The binder covers a patch of the target where a helix, several strands and the loops between them meet. The patch is mixed in character: acidic side chains along the helix and on a neighboring strand, an exposed leucine in the middle, a lysine toward one edge, and glycine-rich stretches that leave the backbone open to hydrogen bonds. The target is a PAS domain-containing protein from Actinomycetota, and PAS domains are widespread sensory and signaling modules. The binder is a nanobody, numbered here, like the target, sequentially along the chain shown.

Target sequence: MAQNGQQPLPLIMMRELADNVATPLFLVDREGVLVYYNEAAEVLLGLRFVDAGSLTADQWSERWAAEDVEGNPLPNDQRPIAVAMRERRPTHRPMNLLNGDGSKRTIEVTAFPLLARADEVVGAVAIFWEHAGAG

Starting nanobody sequence: QVKLQESGGGLVQPGESLTLSCAVSVRDGKVIVMGWYRQAPGKQREMVASITLAGETDYLDSVKGRFTVSRDNTKNTVKLQMNSLKPEDTAIYYCNARILRDDRYKWYWGQGTQVTVSS

Backbone model:
């Protein structure tokens, strides 16, 4: 069990929650490093978390490329997780996700920061699901 | 080590047709998505058409039914057949490829080819 670095309580609790929900959930720490995603997210991402492991923000952003719904590149700083962390509030948008196997899916993403005392950002969560049409 | 070579632009009259072509040369990688983007003076770049390795296509609404994208997976070439051209289709057209190498996507762009539809 990895306990090094003393994970903040909200991250620990969110990781536990992710295992108990059927909704795709993707969790990063305060640096944007991938901490976990659940089995429901594995279906949409096309890769088991045990095979992906921990990835930096640049690494997972390149692994699962993002586009806006018009097909233009979505810059990393405009991805919902990044916006939520920077603005310290929930955000939502549709986007296209290009998986490592080459499949493209239109998803709805809600992201929110994980806050500790004094509104310190300790991580962020994306909850996402597949959408059948343009939003 | 990635090269995109575009051809086929030019000047045409309204209602005429053009075919754009782009060859993608890559040593170590898989060309997953190929497509065409365009940019008119003073406007933002927009996606015109894309096609995945499996043949799934996507089009800008204003060109649906007039433009057709296709690819040859053995030569890594993508073509855009542009029919019923209108003055509003005037733009620089850029070939684009999304190439997967070492489990990472990179976006690659051609130099652009001018399409002018006289008004």

Structures and outcomes alike are computed: the binding labels rest on interface scores from predicted structures, not on measurements.

In the starting model, the third binder loop (CDR3) lay along the helix and the central strand. Binder Tyr105 shared backbone hydrogen bonds with target Glu62 and rested against target Ala65, Leu98 and Asn99, while binder Lys106 paired with Glu62 and binder Arg98 with target Glu67. Binder Trp107 sat against target Glu67 and Pro73. From CDR1, binder Ile32 touched target Gly102 and Val33 touched target Leu98. In CDR2, binder Asp58 formed a salt bridge with target Lys104.

**Round 1: Ile32Asn and Arg98Leu**

This round combined Ile32Asn in CDR1 with Arg98Leu in CDR3. The pair was predicted to bind much better and became the parent. Ile32 had only leaned on target Gly102; Asn32 hydrogen-bonded to the backbone of target Asn99. Arg98 gave up its salt bridge with target Glu67, and Leu98 settled against target Ala65 and Leu98. A likely reason is that a polar side chain suited the open backbone and a greasy one suited the leucine, though the two effects were not separated.

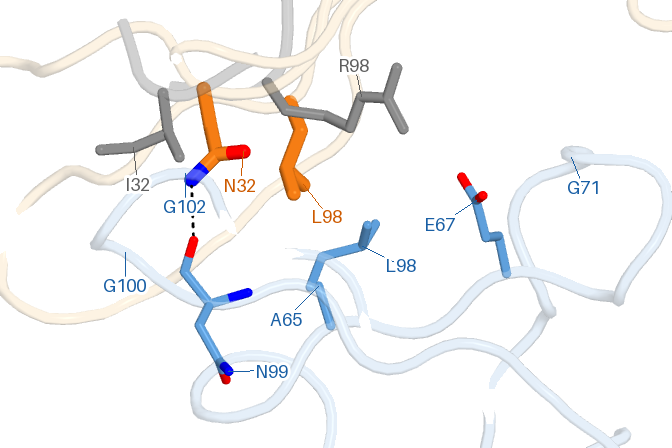
Ile32Asn and Arg98Leu in close-up, with the old side chains in gray, the new ones in orange and target residues, including Leu98, Asn99 and Gly102, in blue. Each close-up shows one of several predicted models, with close polar atoms joined by dashes; the description keeps to bonds found in a majority of the models.

**Round 2: Ser50Tyr and Tyr105Phe**

The mutations were Ser50Tyr, at the edge of CDR2, and Tyr105Phe in CDR3. Predicted affinity decreased sharply, and the parent stayed. Ser50 had made only slight contact with target Lys104, whereas Tyr105 held target Glu62 through the backbone and packed against Glu62 and Ala65. The model no longer placed the binder reliably, so the new contacts cannot be read. Added bulk at position 50 may have been a problem, but the loss of the tyrosine hydroxyl could equally have mattered.

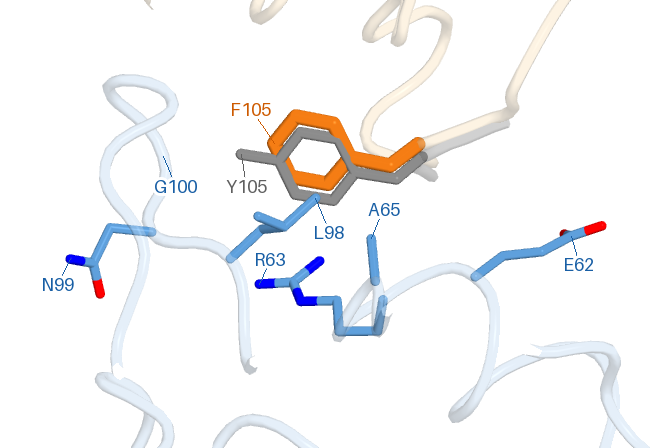
Tyr105Phe in close-up, beside target Glu62, Ala65 and Asn99.

**Round 3: Val33Lys**

Val33Lys, in CDR1, was the only mutation. It was favored by the calculation and was carried forward. Val33 had scarcely reached target Leu98. Lys33 formed a salt bridge with target Glu67 and a hydrogen bond to the backbone of target Gly71, and the bridge between binder Asp58 and target Lys104 was again present. The gain probably came from placing a positive charge beside an acidic residue that had lost its partner when Arg98 was replaced.

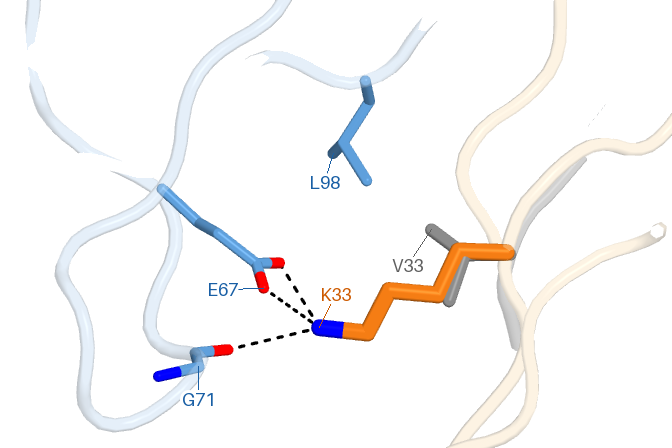
Val33Lys in close-up, with target Glu67, Gly71 and Leu98.

**Round 4: Asn32Asp and Tyr105Phe**

Here Asn32Asp was joined by Tyr105Phe. The combination was predicted to be very harmful, so the parent was kept. Asn32 had been hydrogen-bonded to the backbone of target Asn99, and Tyr105 again anchored the loop at target Glu62 and Ala65. Neither arrangement could be traced afterward, as the binding pose became unreliable. Aspartate is close to asparagine in size but carries a negative charge, which may have suited this spot less well; the share due to Tyr105Phe is unknown.

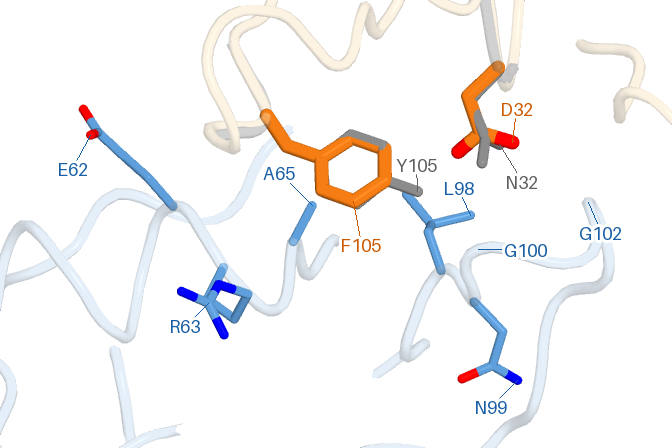
Asn32Asp and Tyr105Phe, laid onto the earlier design's pose, near target Glu62, Asn99 and Gly102.

**Round 5: Thr52Asp**

Thr52Asp changed a single CDR2 residue. The calculation strongly disfavored it, and the parent was unchanged. Thr52 had made a hydrogen bond to the backbone of target Gly102. With Asp52 the pose was no longer dependable, even though target Lys104 was nearby as a possible partner. One inference is that the cost of burying a new charge outweighed any attraction to that lysine.

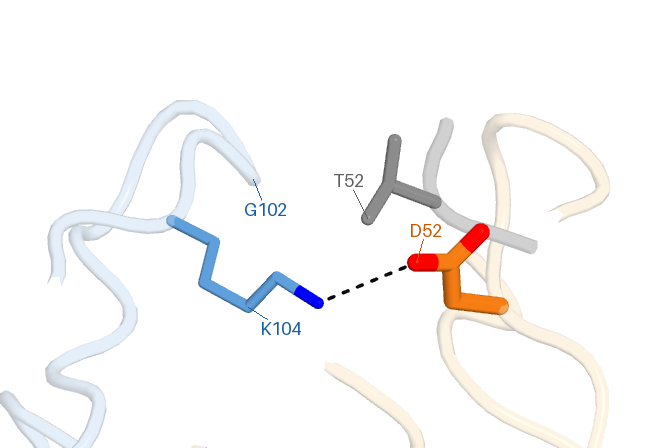
Thr52Asp in close-up, with target Gly102 and Lys104.

**Round 6: Leu98Lys and Tyr105Phe**

Leu98Lys and Tyr105Phe were both in CDR3. Together they were predicted to bind worse, and the parent remained in place. Leu98 had packed on target Ala65 and Leu98; Lys98 paired with target Glu67 but also came near the like-charged target Lys104. Phe105 left target Glu62 for the Gly100 to Gly102 stretch as the whole pose shifted. The repulsion between lysines may have contributed, although the changed pose blurs any comparison.

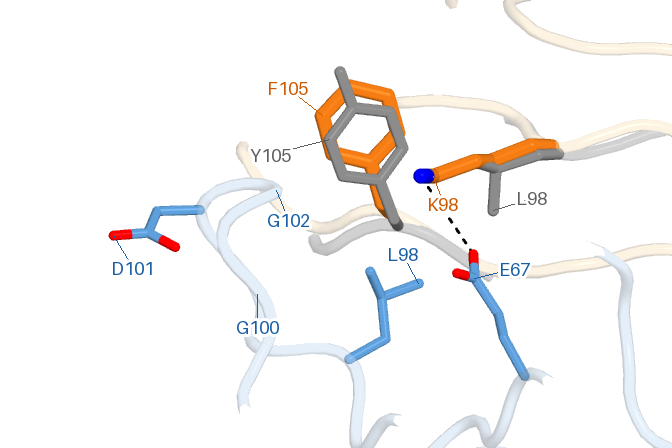
Leu98Lys and Tyr105Phe, with the old binder laid onto the new pose, near target Glu67, Leu98 and Gly100 to Gly102.

**Round 7: Leu53Ser and Asp103Tyr**

This round paired Leu53Ser in CDR2 with Asp103Tyr in CDR3. Predicted affinity was essentially unchanged, so neither mutation was kept. Leu53 had rested on target Gly102, a contact that Ser53 nearly lost, and the backbone hydrogen bond from Asp103 to target Arg63 gave way to light contact by Tyr103. Meanwhile binder Ala54 came to rest on target Gly102 and binder Glu56 on target Ser103, which may have offset the losses.

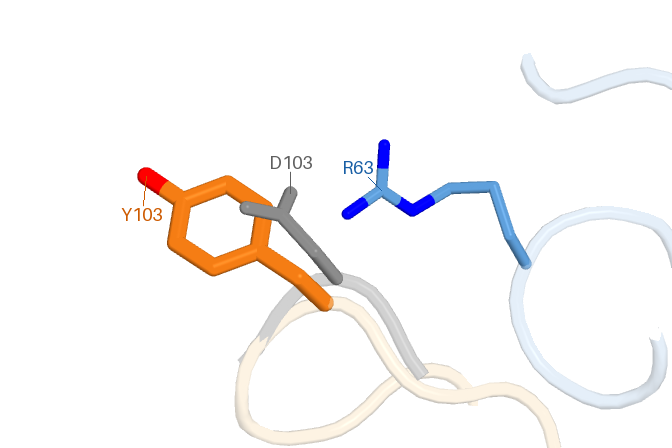
Asp103Tyr in close-up, beside target Arg63.

**Round 8: Thr52Leu and Asp102Gly**

The next mutations were Thr52Leu in CDR2 and Asp102Gly in CDR3. They were predicted to bind better and became part of the parent. Thr52 lost its hydrogen bond to the backbone of target Gly102, while Leu52 packed on target Ser103 and Lys104, and binder Ala54 moved onto Gly102. Position 102 had no steady target contact before or after. The wider nonpolar contact of leucine is a plausible source of the gain, but Asp102Gly was never tested apart from it.

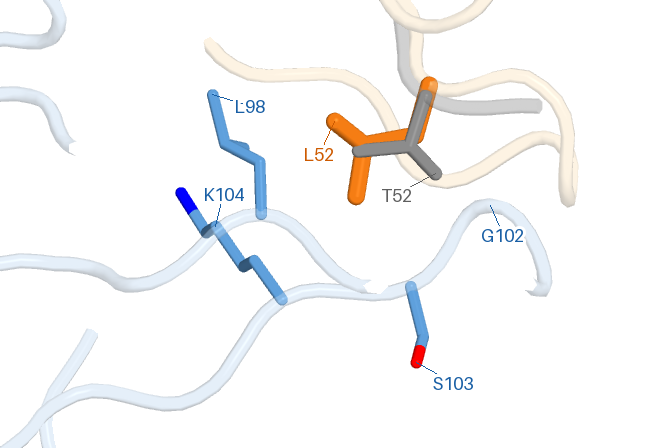
Thr52Leu in close-up, with target Leu98, Gly102, Ser103 and Lys104.

**Round 9: Lys33Gly and Leu53Met**

Lys33Gly in CDR1 came with Leu53Met in CDR2. The pair was predicted to bind far worse, and the parent was retained. Lys33 had bridged to target Glu67, packed on target Leu98 and hydrogen-bonded to the Gly71 backbone; Leu53 had touched target Gly102. No trustworthy pose remained. Glycine has no side chain with which to replace those Lys33 contacts, which probably hurt, though Leu53Met changed at the same time.

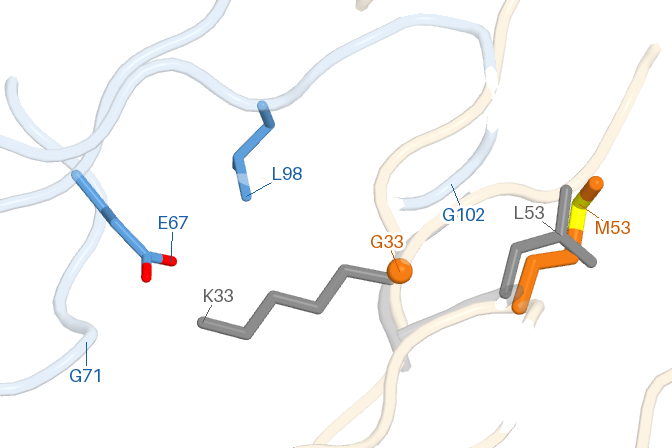
Lys33Gly and Leu53Met, laid onto the earlier design's pose, near target Glu67, Gly71 and Gly102.

**Round 10: Lys106His**

Only Lys106His was introduced, in CDR3. It was predicted to be harmless but no improvement, and the parent stood. Both Lys106 and His106 packed against target Glu62, while binder Lys33 lost its packing on target Leu98. The preserved contact with Glu62 may explain why so little changed.

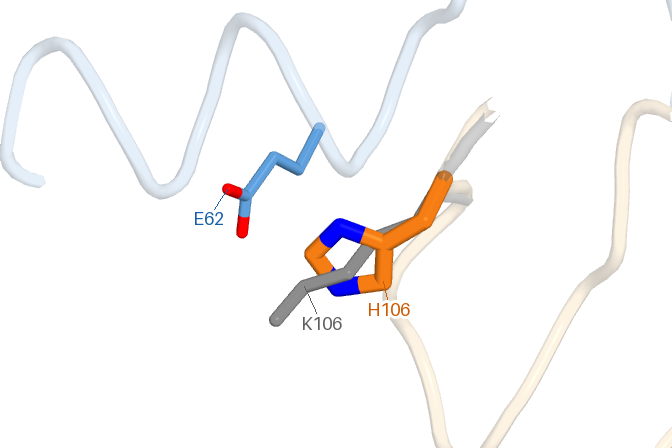
Lys106His in close-up, against target Glu62.

**Round 11: Leu52Gln and Glu56Ile**

Leu52Gln and Glu56Ile both fell in CDR2. Predicted affinity decreased, and the parent was not replaced. Leu52 had covered target Ser103 and Lys104; Gln52 covered Gly102 and Ser103 instead. Glu56, only loosely near Lys104, became Ile56 with no steady contact. Binder Lys33 also lost its hydrogen bond to Gly71 and its packing on target Leu98, and Leu53 came away from Gly102. Polar glutamine may have suited the site less than leucine, but the pair was not separated.

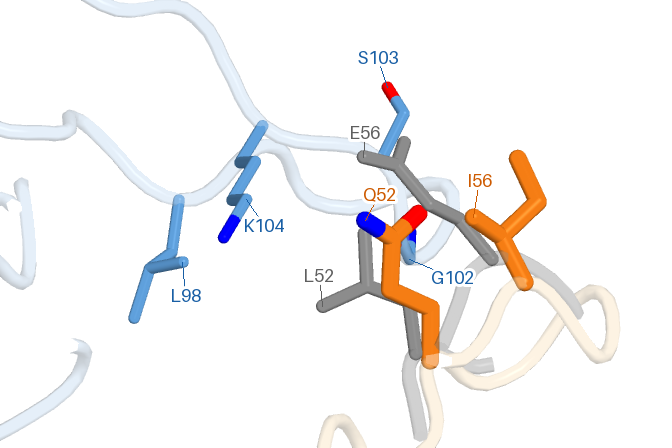
Leu52Gln and Glu56Ile in close-up, with target Gly102, Ser103 and Lys104.

**Round 12: Arg104Val**

Arg104Val altered one CDR3 residue facing the helix. The calculation rated it level with the parent, which was kept. Arg104 had packed on target Gln59 and Glu62 and formed a salt bridge with Glu62; Val104 kept only the packing on Glu62. That bridge may have added little, perhaps because it lay in a water-exposed place.

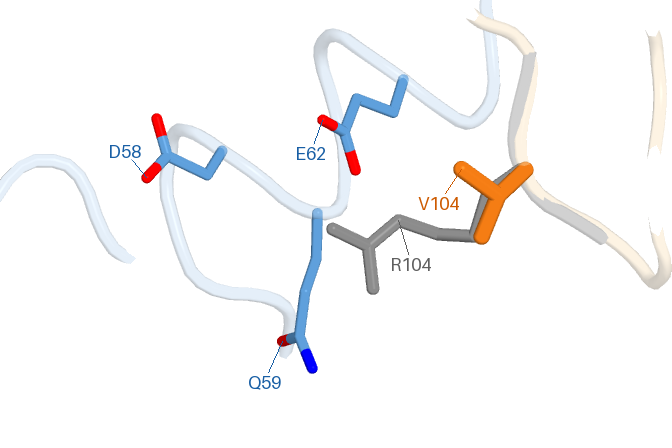
Arg104Val in close-up, facing target Asp58, Gln59 and Glu62.

**Round 13: Asn32Tyr and Lys106Arg**

Asn32Tyr was combined with Lys106Arg. The pair was strongly disfavored by the calculation, leaving the parent as it was. Tyr32 exchanged the hydrogen bond to the Asn99 backbone for one to Gly100 and packed on target Gly100 and Gly102, while Arg106 gained a salt bridge with target Glu62. Binder Lys33 and Leu53 lost packing on target Leu98 and Gly102. The larger tyrosine may have disturbed its neighbors, but these contacts do not account for so large a drop.

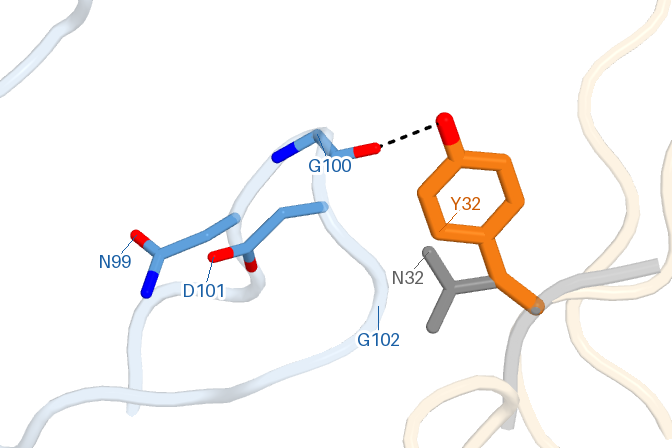
Asn32Tyr in close-up, near target Asn99, Gly100, Asp101 and Gly102.

**Round 14: Asp58Ser**

Asp58Ser was a single mutation at the end of CDR2. Predicted affinity held steady, and the parent was kept. Asp58 had formed a salt bridge with target Lys104, which Ser58 barely met. Binder Glu56 took over the bridge to that lysine, so a nearby acid probably compensated for the lost charge.

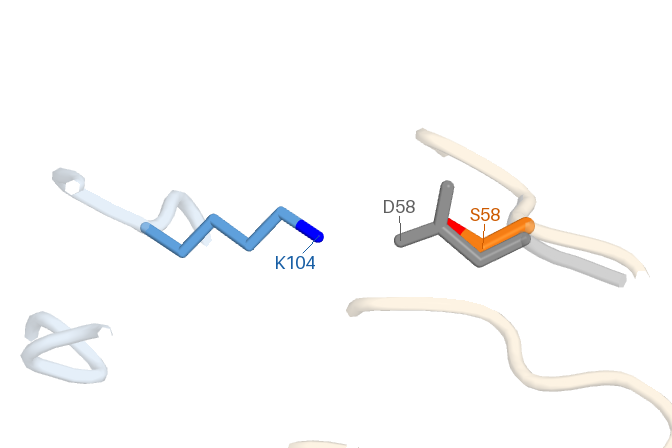
Asp58Ser in close-up, beside target Lys104.

**Round 15: Leu53Met and Arg104Tyr**

Leu53Met was tried with Arg104Tyr. The outcome was predicted to be neutral, and the parent was retained. Met53 still packed on target Gly102 and also reached Asp101. Tyr104 lost the salt bridge with target Glu62 but lay against Gln59, Glu62 and Arg63. Broad contact by both new side chains may have made up for the missing charge pair.

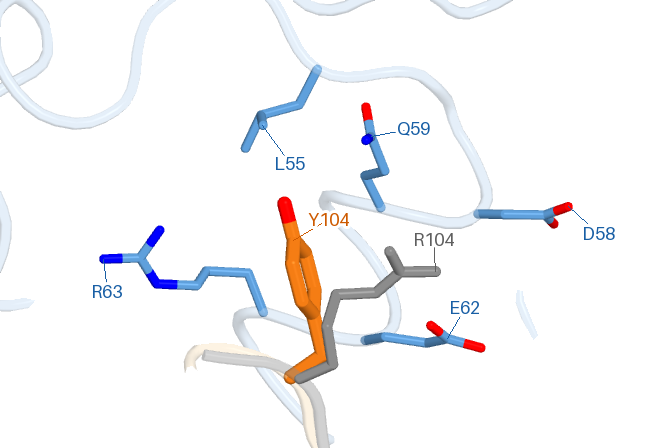
Arg104Tyr in close-up, with target Gln59, Glu62 and Arg63.

The best design overall was the parent set in round 8, carrying Ile32Asn, Val33Lys, Thr52Leu, Arg98Leu and Asp102Gly. It was predicted to bind far better than the starting nanobody.

Final nanobody sequence: QVKLQESGGGLVQPGESLTLSCAVSVRDGKVNKMGWYRQAPGKQREMVASILLAGETDYLDSVKGRFTVSRDNTKNTVKLQMNSLKPEDTAIYYCNALILRGDRYKWYWGQGTQVTVSS

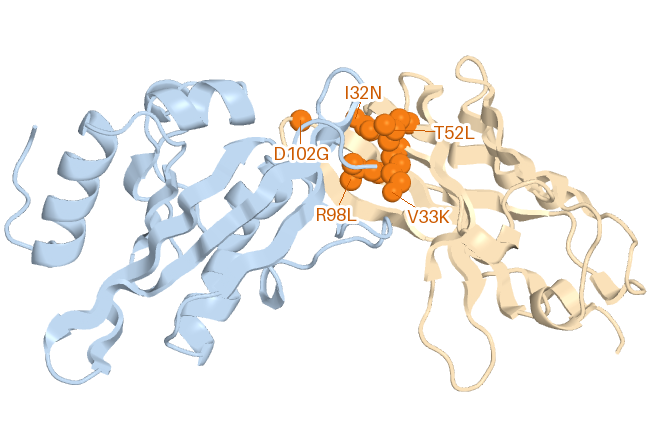
The whole final complex, with the target in pale blue, the binder in pale orange and the side chains that differ from the start as orange spheres.

**What this target wants from a binder**

The predictions favor a nonpolar center with well-placed polar contacts around it. Binder position 98 seemed to want leucine against target Ala65 and Leu98; lysine there did worse, though in a shifted pose and alongside Tyr105Phe. Position 33 favored lysine, which reached both target Glu67 and the Gly71 backbone. Position 32 favored asparagine, a small, neutral, polar residue facing the Asn99 backbone. Aspartate and tyrosine there both accompanied large predicted losses, but each came with a second mutation.

At position 52, leucine was the favored choice over target Ser103 and Lys104. Aspartate was strongly disfavored on its own, and glutamine did worse in a pair. Tyr105 is best kept: every combination containing Tyr105Phe was predicted to be harmful, although the change was never tested alone.

Other positions had more freedom. Position 104 accepted valine, and tyrosine in a pair, while position 106 accepted histidine. Leu53 tolerated serine or methionine in neutral pairs, which makes Lys33Gly the likelier cause of the round 9 loss without proving it. Position 58 could lose its acid while Glu56 was there to meet target Lys104, so it seems wise to keep at least one of the two. Above all, the predictions advise against placing a negative charge at position 52 and against giving up the lysine at position 33.